# An antibody Fv against a helical patch of QueD

The surface covered here lies on 6-carboxytetrahydropterin synthase QueD from an unclassified Enterococcus. It consists of a helix that mixes isoleucines with polar and charged side chains, together with the neighboring strands and loops. The binder is an antibody Fv with a heavy chain (HC) and a light chain (LC). All structures and outcomes below come from computation, and no affinity has been measured.

Target sequence: MIITKIFQFDMAHMLDGHDGKCRNLHGHTYKLKTGIKGELIQKGPQKGMVMDYGEIKDIVNENILSKMDHAYIFDKNSNVESEISSILIKNNQKVYCFDERTTAENLSKHIYKILKGKIPNLIFVEVFETPSSSAYFGDYNE

Starting design: VH: EVQLVQSGPELKKPGASVKVSCKASGYDSDVLMLNWVRQAPGQGLEWMGWINMFNGKTTYADDFKGRFVFSLDTSVSTAYLQISSLKAEDTAVYYCERVGQPGNWGQGTLVTVSS VL: DIQVTQSPSSLSASVGDRVTITCITSTDEKFKLNWYQQKPGKVPKLLISGATTLEPGVPSRFSGSGSGTDFTLTISSLQPEDVATYYCLQTRLDSDTFGQGTKVEIK

Computed backbone of the complex, before any changes:
């Protein structure tokens, strides 16, 4: 049985060095879809569930949304992205640092690694930058 | 919230070097910038510059370009101020303060330079 | 190149007096101007941020005002515990500049 839960958060970013529109500073309302696989709980207050949705919500809020929602996300290896982050930090604004370009692909891998350490049965995440564009990452079969 | 804990007082002779530490601990924040601020005995506060604890990038005030070097060790969330070729006028309390949260100061480190 | 001139350098007043401290900046930079209190042997404490915003836990007798290049810290009714040196700080994108300080004493 696979259950899913969807979250939403807003971030601004740029892709320094990109040849298209994404090189400009812009924002997305991201959707984060989490997929958890397991068998149904047989006894207790969570009987008939794979995992309590409230528990998933608490973990994702604490580890992802509290840090990323309304943040400027940036690649520390980019001079221009780092300079913008310094301006934002000086003005007490929220930032989130990456070691690489802030693509949906890299974001999905990053979020998966964090959440997998907290939800052992997590099998995938999917990060949507727009309603029609997403990156899907996880332990699905080959 | 971040807590800033500085190393203890130092007594040095002219010409020596000193290294003051400022350890950031407490709340789980990946991005931190620190000011360094000097206060000589009976004198006012002087901004020395800042360091980005995440990437090590530094900015120095004009009067502190040279003998004053900021550095960091990200593995222990610690910033350092090194002062080389110490002079008597370097006698002061040295503070670290979190950039963008101007009320978050370390306790200060007294450096005394005396023959 | 930013200059911040704080006046007076010292003052002496009675308990209950209204005290004003001024901070004049060399440029009209609308970035933050902060006010700090430093008691002897203590670390500086933030009182006012953004020229006018009173920080949590700071007594309401403290207030900040001003715009452009002229800024004022006011203590409406001086108390014995307000004996300290007060500093203004102008912050910019690439530098910070402290005023030279105002020492406040009780007569």
């Amino acid at each position: 049985m696979i259950i899913t839960k969807i979250f939403q958060f807003d971030m601004a970013h740029m892709l320094d060095g990109h040849d298209g529109k994404c090189r400009n500073l812009h924002g997305h309302t991201y959707k984060l879809k989490t997929g958890i696989k397991g068998e149904l709980i047989q006894k207790g207050p969570q009987k008939g569930m794979v995992m309590d949705y409230g528990e998933i919500k608490d973990i994702v809020n604490e580890n992802i949304l509290s840090k990323m929602d309304h943040a400027y996300i940036f690649d520390k290896n980019s001079n221009v992205e780092s300079e913008i982050s310094s301006i934002l930090i000086k003005n007490n604004q929220k930032v989130y640092c990456f070691d690489e370009r802030t693509t949906a692909e890299n974001l999905s891998k990053h979020i998966y690694k964090i959440l997998k350490g907290k939800i052992p049965n997590l099998i995938f995440v999917e990060v949507f930058e727009t309603p029609s564009s997403s990156a899907y990452f996880g332990d699905y079969n080959e | 919230e971040v807590q800033l804990v500085q190393s203890g007082p130092e007594l040095k002779k002219p010409g020596a070097s000193v290294k003051v530490s400022c350890k950031a601990s407490g709340y789980d924040s990946d991005v931190l910038m620190l000011n360094w601020v000097r206060q000589a005995p009976g004198q006012g506060l002087e901004w020395m510059g800042w360091i980005n604890m995440f990437n090590g990038k530094t900015t120095y005030a004009d009067d502190f370009k040279g003998r004053f070097v900021f550095s960091l060790d990200t593995s222990v969330s610690t910033a350092y101020l090194q002062i080389s070729s110490l002079k008597a006028e370097d006698t002061a309390v040295y503070y670290c303060e979190r950039v963008g949260q101007p009320g978050n100061w370390g306790q200060g480190t007294l450096v005394t330079v005396s023959s | 190149d930013i200059q911040v001139t704080q006046s007076p350098s010292s003052l002496s007043a009675s308990v209950g007096d209204r005290v004003t401290i001024t901070c004049i900046t060399s440029t009209d930079e609308k970035f933050k101007l902060n006010w700090y209190q430093q008691k002897p042997g203590k670390v500086p404490k933030l009182l006012i941020s953004g020229a006018t915003t009173l920080e949590p836990g700071v007594p309401s007798r403290f207030s900040g005002s001003g715009s452009g290049t002229d800024f004022t810290l006011t203590i409406s009714s001086l108390q014995p515990e307000d004996v300290a040196t007060y500093y203004c700080l102008q912050t910019r994108l690439d530098s910070d500049t402290f005023g030279q300080g105002t020492k406040v004493e009780i007569k």

Numbering runs sequentially along each chain, without an antibody numbering scheme. Binder residues are marked HC or LC, and unmarked residues belong to the target.

In the starting model, HC Met33 rests on Ser86 and Ile89, HC Trp50 on Lys90, HC Phe54 on Lys76 and Cys97, and LC Leu93 on Ile87. Salt bridges join HC Lys57 to Glu83 and LC Asp96 to Lys90, which also shares a backbone hydrogen bond with LC Arg92. Each trial edits the best design so far and is compared with it.

## CDR-L3 and the HC residues along the helix

Trial 1 makes LC S95A, at a CDR-L3 serine with no lasting contact with the target. Computed binding is essentially unchanged, and the edit is not kept. Alanine makes no steady contact either, so the hydroxyl appears to contribute little.

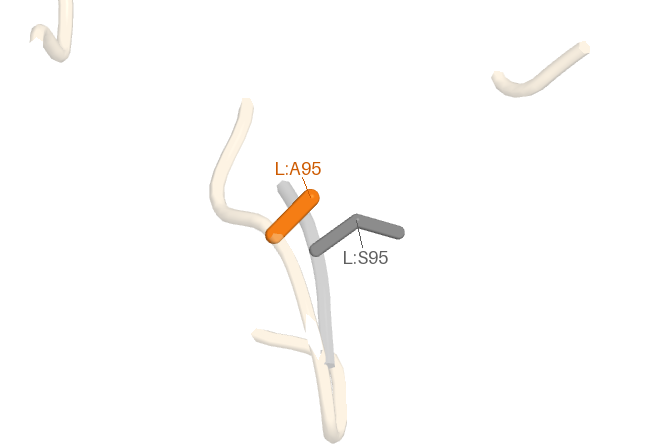
LC S95A is shown with no target residue near enough to draw; close-ups color the old side chain gray, the new one orange and target residues blue. These views use one predicted model apiece and draw its polar contacts as dashes; the text goes by what most predictions agree on, which may be fewer bonds.

Trial 2 combines HC M33F/Q101E. HC Met33, in CDR-H1, lies against Ser86 and Ile89, while HC Gln101, in CDR-H3, has no regular partner. The pair is disfavored by the calculation, which cannot place the variant reliably. A rigid ring may fit the helix less well than flexible methionine, but the added negative charge could also be responsible.

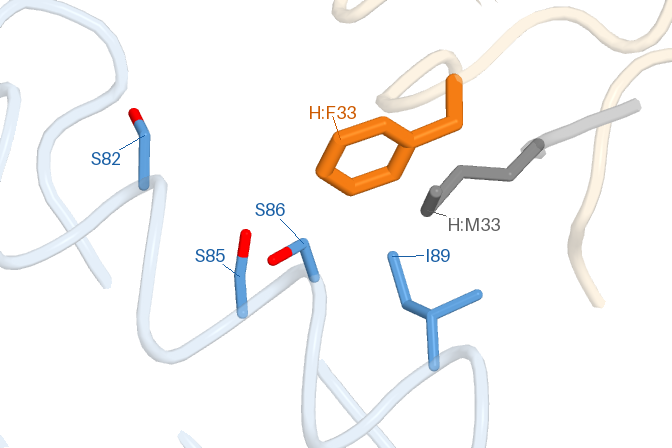
HC M33F is shown with Ser82, Ser85, Ser86 and Ile89.

In trial 3 the edit is HC G100P, at a CDR-H3 glycine that only grazes Ile89. The result is a predicted loss, with no dependable binding geometry. Proline adds bulk and restricts the backbone, so the loop may need the small size or conformational freedom of glycine.

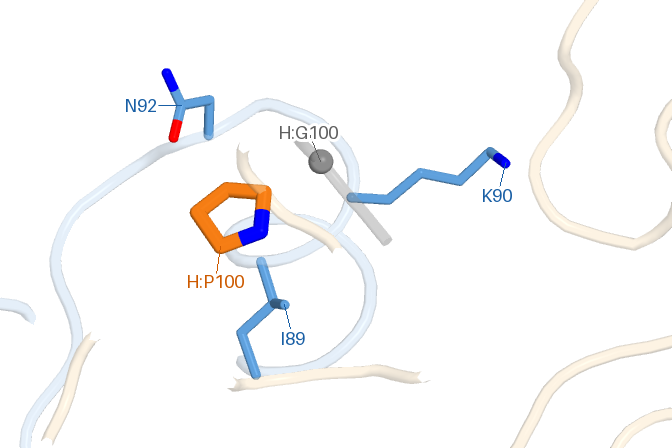
HC G100P, laid onto the earlier design's pose, is shown with Ile89, Lys90 and Asn92.

Trial 4 makes HC N52D/G100V. HC Asn52, in CDR-H2, brushes Ser86, and HC Gly100 brushes Ile89. This variant comes out behind in the prediction, and its placement is uncertain. Valine may disturb CDR-H3, or aspartate may be unwelcome near the acidic Glu83; the trial cannot separate these possibilities.

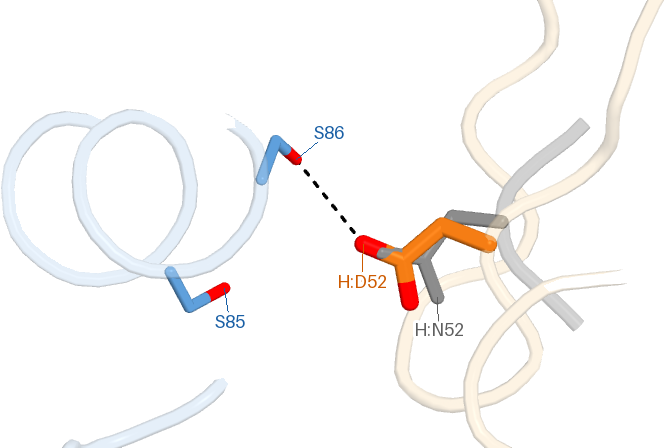
HC N52D is shown with Ser85 and Ser86.

## The patch around Cys97 and the loops over the helix

Trial 5 pairs HC F54L/V99N. The ring of HC Phe54, in CDR-H2, sits on Lys76 and Cys97, and HC Val99, in CDR-H3, lightly touches Ile89 and Lys90. The prediction is about level, so neither edit is retained. HC Leu54 meets Phe74 and Lys76, while HC Asn99 settles against Ile89. Leucine plausibly preserves enough nonpolar packing, although opposing effects of the two edits could cancel.

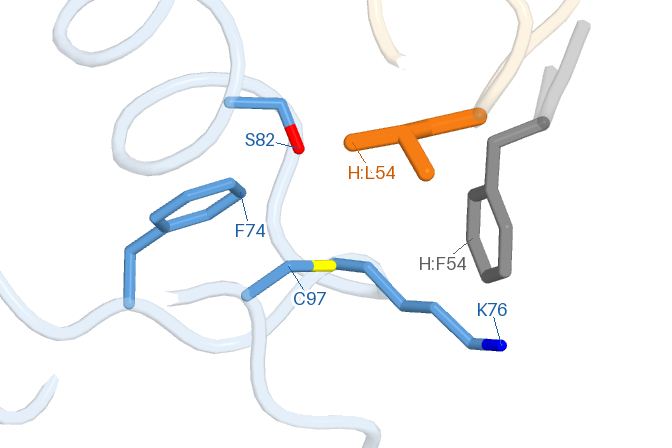
HC F54L is shown with Phe74, Lys76, Ser82 and Cys97, with the old binder laid onto the new pose.

Trial 6 applies HC F54R/G100Y, replacing the ring on Lys76 and Cys97 and the glycine at the edge of Ile89. Computed binding goes down, and no trustworthy complex emerges. Arginine would bring positive charge toward Lys76, and tyrosine would demand far more room than glycine. Either could explain the result.

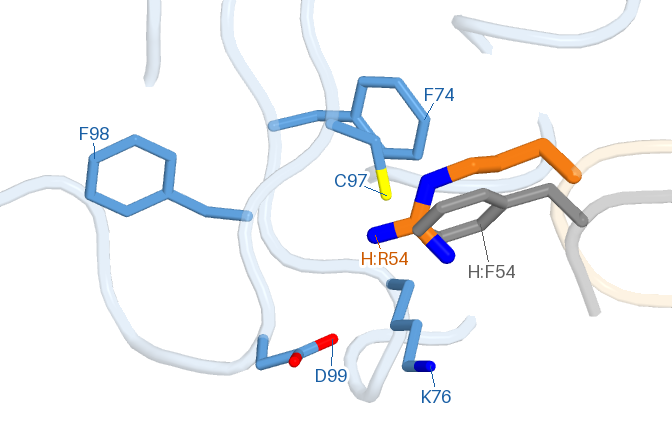
HC F54R, laid onto the earlier design's pose, is shown with Phe74, Lys76, Cys97, Phe98 and Asp99.

Trial 7 joins HC G100L with LC L93P. The glycine has only its faint contact with Ile89, whereas LC Leu93, in CDR-L3, rests on Ile87. The calculation disfavors the combination and leaves its orientation unresolved. Besides the change to CDR-H3, proline may remove a useful hydrophobic contact and strain the backbone next to LC Arg92.

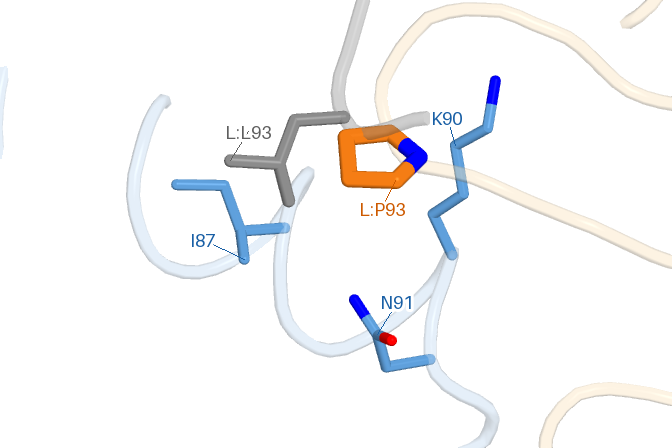
LC L93P is shown with Ile87, Lys90 and Asn91.

In trial 8, HC V31L and LC S95D alter residues of CDR-H1 and CDR-L3 that make no consistent contact with the target. There is no clear predicted change, and the starting design stays in place. HC Leu31 now reaches Cys97, while LC Asp95 finds no partner. An extra contact evidently need not improve the prediction.

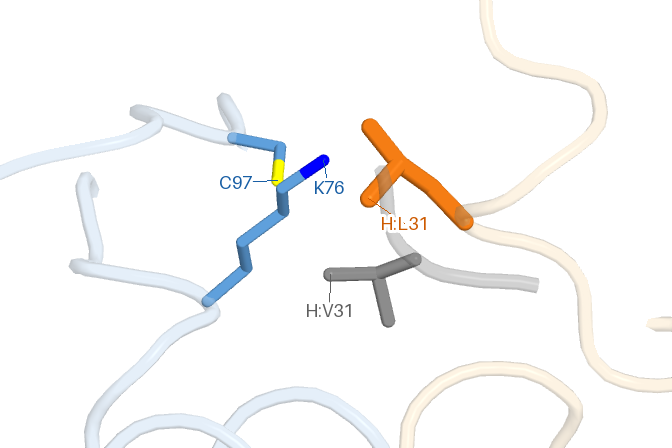
HC V31L is shown with Lys76 and Cys97, with the old binder laid onto the new pose.

Trial 9 makes HC V99R alone, where valine skims Ile89 and Lys90. It produces a predicted loss, and the model does not settle on a convincing arrangement. Since asparagine was tolerated here in trial 5, polarity is unlikely to be the problem. The length of arginine, or its charge near Lys90, is a more plausible cause.

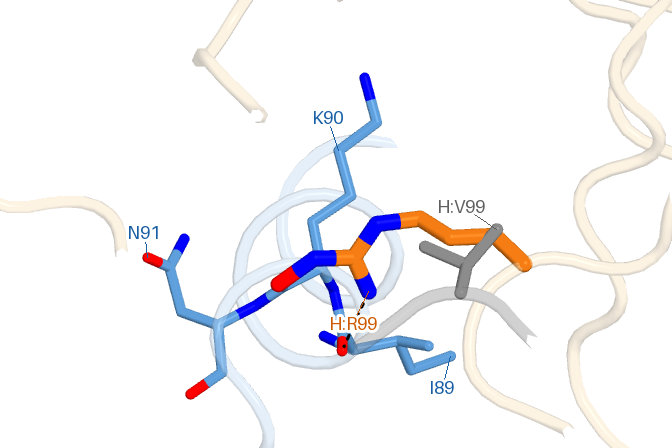
HC V99R is shown with Ile89, Lys90 and Asn91.

## The end of the helix near Lys90

Trial 10 combines HC Q101R with LC T91V. HC Gln101 has no stable contact, and LC Thr91, in CDR-L3, just reaches Lys90. The variant comes out ahead in the prediction and becomes the best design so far, with both edits carried forward. HC Arg101 lies against Asn92 in the loop after the helix, while LC Val91 remains marginal to Lys90. The longer reach of arginine is a possible explanation, but neither edit is tested alone.

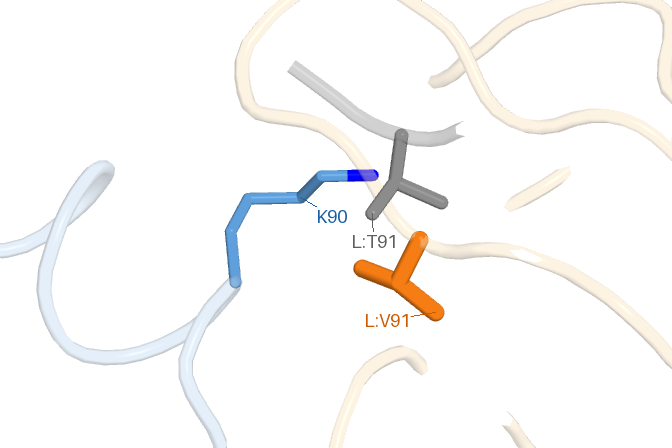
LC T91V is shown with Lys90.

Trial 11 makes LC K32L, at a CDR-L1 lysine that hydrogen-bonds to Asn91. Computed binding goes up sharply, and the edit is kept. LC Leu32 lies against Asn91 and Asn92, LC Phe31 gains contact with Lys90 and Asn91, and LC Leu93 extends to Ser86. Meanwhile, HC Asn52 gives up a hydrogen bond to Ser86.

This large predicted gain belongs to a single edit. Exposed hydrogen bonds compete with water and often contribute little. Trading lysine for leucine removes a positive charge near Lys90 and probably lets the LC sit more snugly on the helix end.

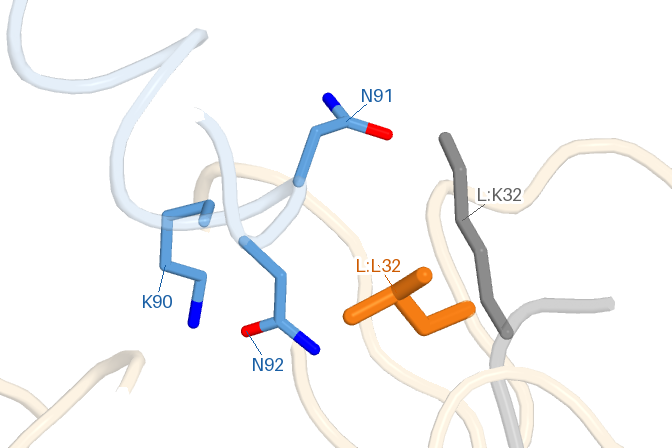
LC K32L is shown with Lys90, Asn91 and Asn92.

Trial 12 pairs HC F54Y with LC L32F. In the best design so far, HC Phe54 covers Phe74, Lys76, Ser82 and Cys97, and LC Leu32 covers Asn91 and Asn92. A large predicted loss follows, without a reliable pose. Both edits enlarge side chains that are already packed, so crowding is plausible at either site, as is the cost of burying the tyrosine hydroxyl.

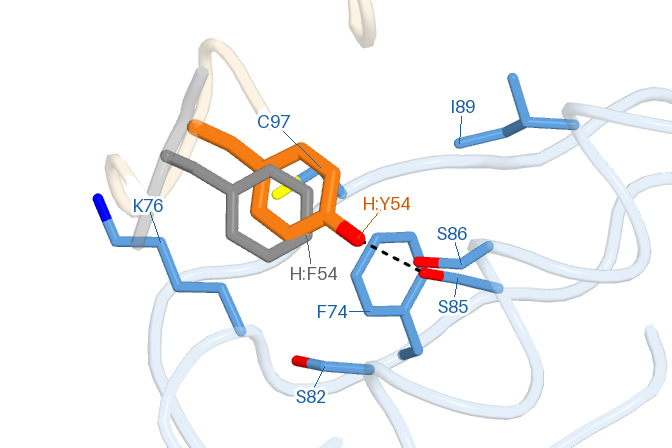
HC F54Y is shown with target residues including Phe74, Lys76, Ser82 and Cys97.

## CDR-H2 and the contacts at either end of the helix

Trial 13 makes HC N52R/T58S in CDR-H2. HC Asn52 is in slight contact with Ser86, and HC Thr58 has no steady partner. The pair comes out behind in the prediction and is set aside. HC Arg52 hydrogen-bonds to Ser86 and the Ser82 backbone, while HC Ser58 stays out of contact. However, HC Val99 loses its packing on Ile89, and LC Leu93 loses Ser86. Those losses may outweigh the new bonds.

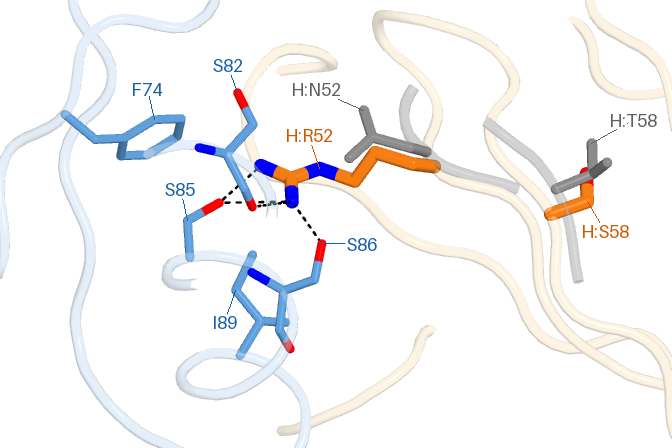
HC N52R/T58S is shown with Phe74, Ser82, Ser85, Ser86 and Ile89.

Trial 14 makes HC N52R/N55D, at asparagines that graze Ser86 and Ser82, respectively. This pair is favored by the calculation, and both edits enter the best design so far. HC Arg52 again hydrogen-bonds to Ser86 and the Ser82 backbone, but now also rests on Ser82 and forms a salt bridge with Glu83. HC Asp55 still only brushes Ser82.

The contrast with trial 13 shows that the accompanying edit matters. Aspartate might orient the arginine or offset its charge, or the earlier HC T58S might have been harmful in itself.

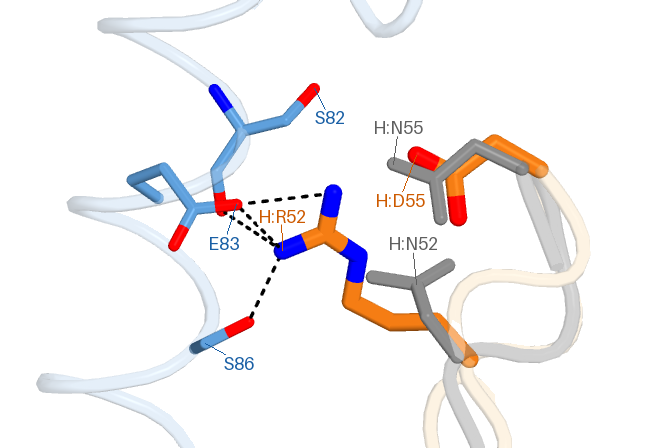
HC N52R/N55D is shown with Ser82, Glu83 and Ser86.

Trial 15 combines HC F54N with LC L32S, replacing the ring on Phe74, Lys76, Ser82 and Cys97 and the leucine on Asn91 and Asn92. Computed binding goes down steeply. HC Asn54 keeps Phe74 and Lys76 and hydrogen-bonds to Ser82, but both it and HC Leu32 lose Cys97. LC Ser32 merely skims Lys90 and Asn92, and LC Leu93 gains a backbone hydrogen bond to Lys90. The new polar bonds apparently cannot replace the lost nonpolar packing, though each edit's share is unknown.

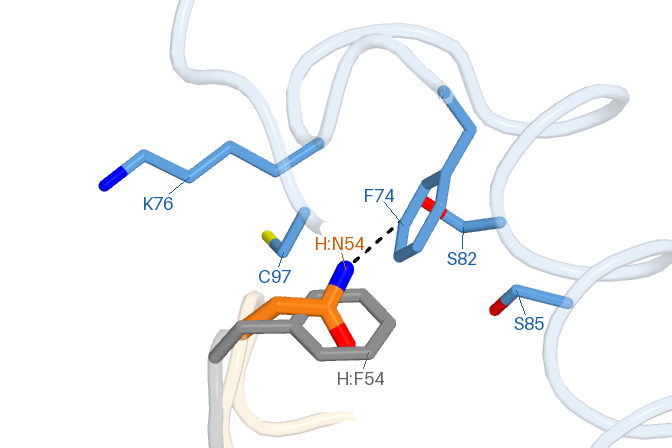
HC F54N is shown with Phe74, Lys76, Ser82, Ser85 and Cys97.

Trial 16 pairs HC G100L with LC F31L. HC Gly100 lightly touches Ile89 and Asn92, while LC Phe31, in CDR-L1, spans Ile87, Lys90 and Asn91. The variant is strongly disfavored by the calculation. LC Leu31 retains only Lys90, and HC Leu100 meets Asn92 as HC Arg101 loses it. HC Leu32 also leaves Cys97, and LC Leu93 leaves Ser86. Losing the broad ring and reshaping CDR-H3 could each loosen the whole interface.

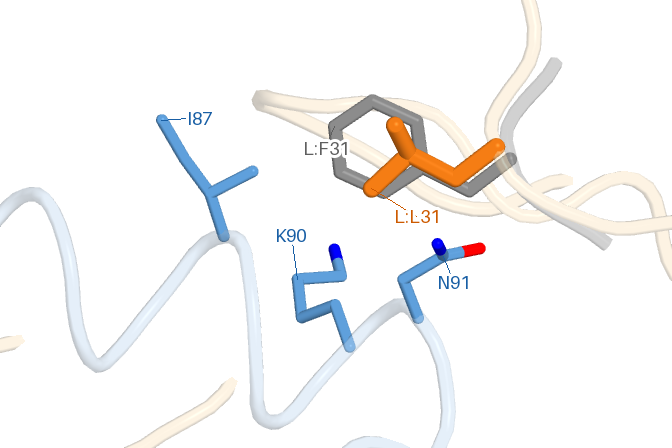
LC F31L is shown with Ile87, Lys90 and Asn91.

Trial 17 makes HC R52G/F54S. The arginine engages Ser82, Glu83 and Ser86, and the phenylalanine covers Phe74, Lys76, Ser82 and Cys97. The variant falls far behind in the prediction, with no credible docking arrangement. Shortening both side chains probably strips CDR-H2 of much of its polar and nonpolar contact at once.

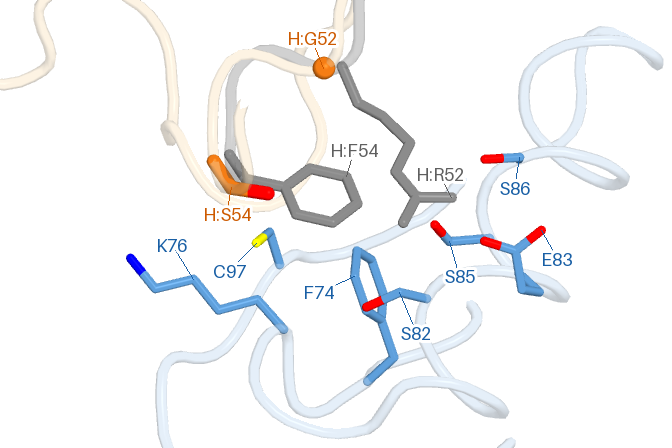
HC R52G/F54S, laid onto the earlier design's pose, is shown with target residues including Phe74, Lys76, Ser82, Glu83, Ser86 and Cys97.

## What this surface asks of a binder

The overall best is the design from trial 14, carrying HC N52R/N55D/Q101R and LC K32L/T91V. It comes out far ahead of the start in the prediction, and its interface is modelled with confidence.

Final design: VH: EVQLVQSGPELKKPGASVKVSCKASGYDSDVLMLNWVRQAPGQGLEWMGWIRMFDGKTTYADDFKGRFVFSLDTSVSTAYLQISSLKAEDTAVYYCERVGRPGNWGQGTLVTVSS VL: DIQVTQSPSSLSASVGDRVTITCITSTDEKFLLNWYQQKPGKVPKLLISGATTLEPGVPSRFSGSGSGTDFTLTISSLQPEDVATYYCLQVRLDSDTFGQGTKVEIK

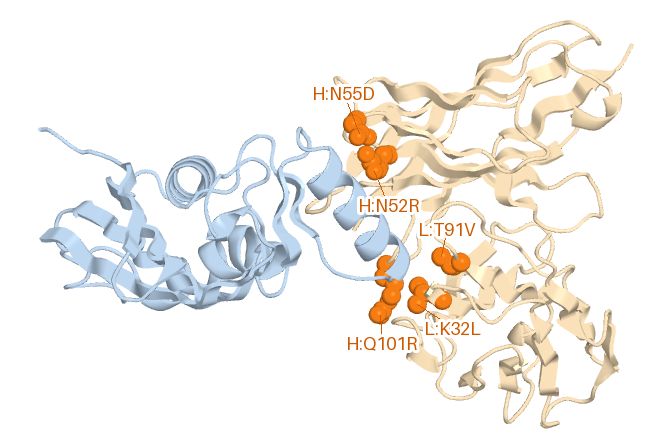
The final complex is shown with the target pale blue, the binder pale orange and the side chains that differ from the start as orange spheres.

The predictions favor close nonpolar packing at the end of the helix. The clearest evidence is for LC Leu32 against Asn91 and Asn92, with LC Phe31 and LC Leu93 covering Ile87 and its neighbors. HC Arg101, adopted together with LC Val91, adds contact with Asn92. HC Leu32, HC Met33 and HC Val99 surround Ile89. The patch around Phe74 and Cys97 appears to suit a nonpolar side chain such as HC Phe54, with leucine tolerated in one early pairing.

The favored design also matches the charges on the helix. LC Asp96 pairs with Lys90, beside the backbone bond from LC Arg92. HC Lys57 and HC Arg52 pair with Glu83, although that arginine is favored only in the variant with HC Asp55.

The predictions argue against arginine at HC position 99 and against replacing HC Gly100, where every variant falls behind, though only proline is tested alone. Combinations that put a polar side chain at HC position 54, or a smaller or bulkier one in place of LC Leu32, are also disfavored. Above all, the calculations discourage giving up well-fitted packing for additional hydrogen bonds.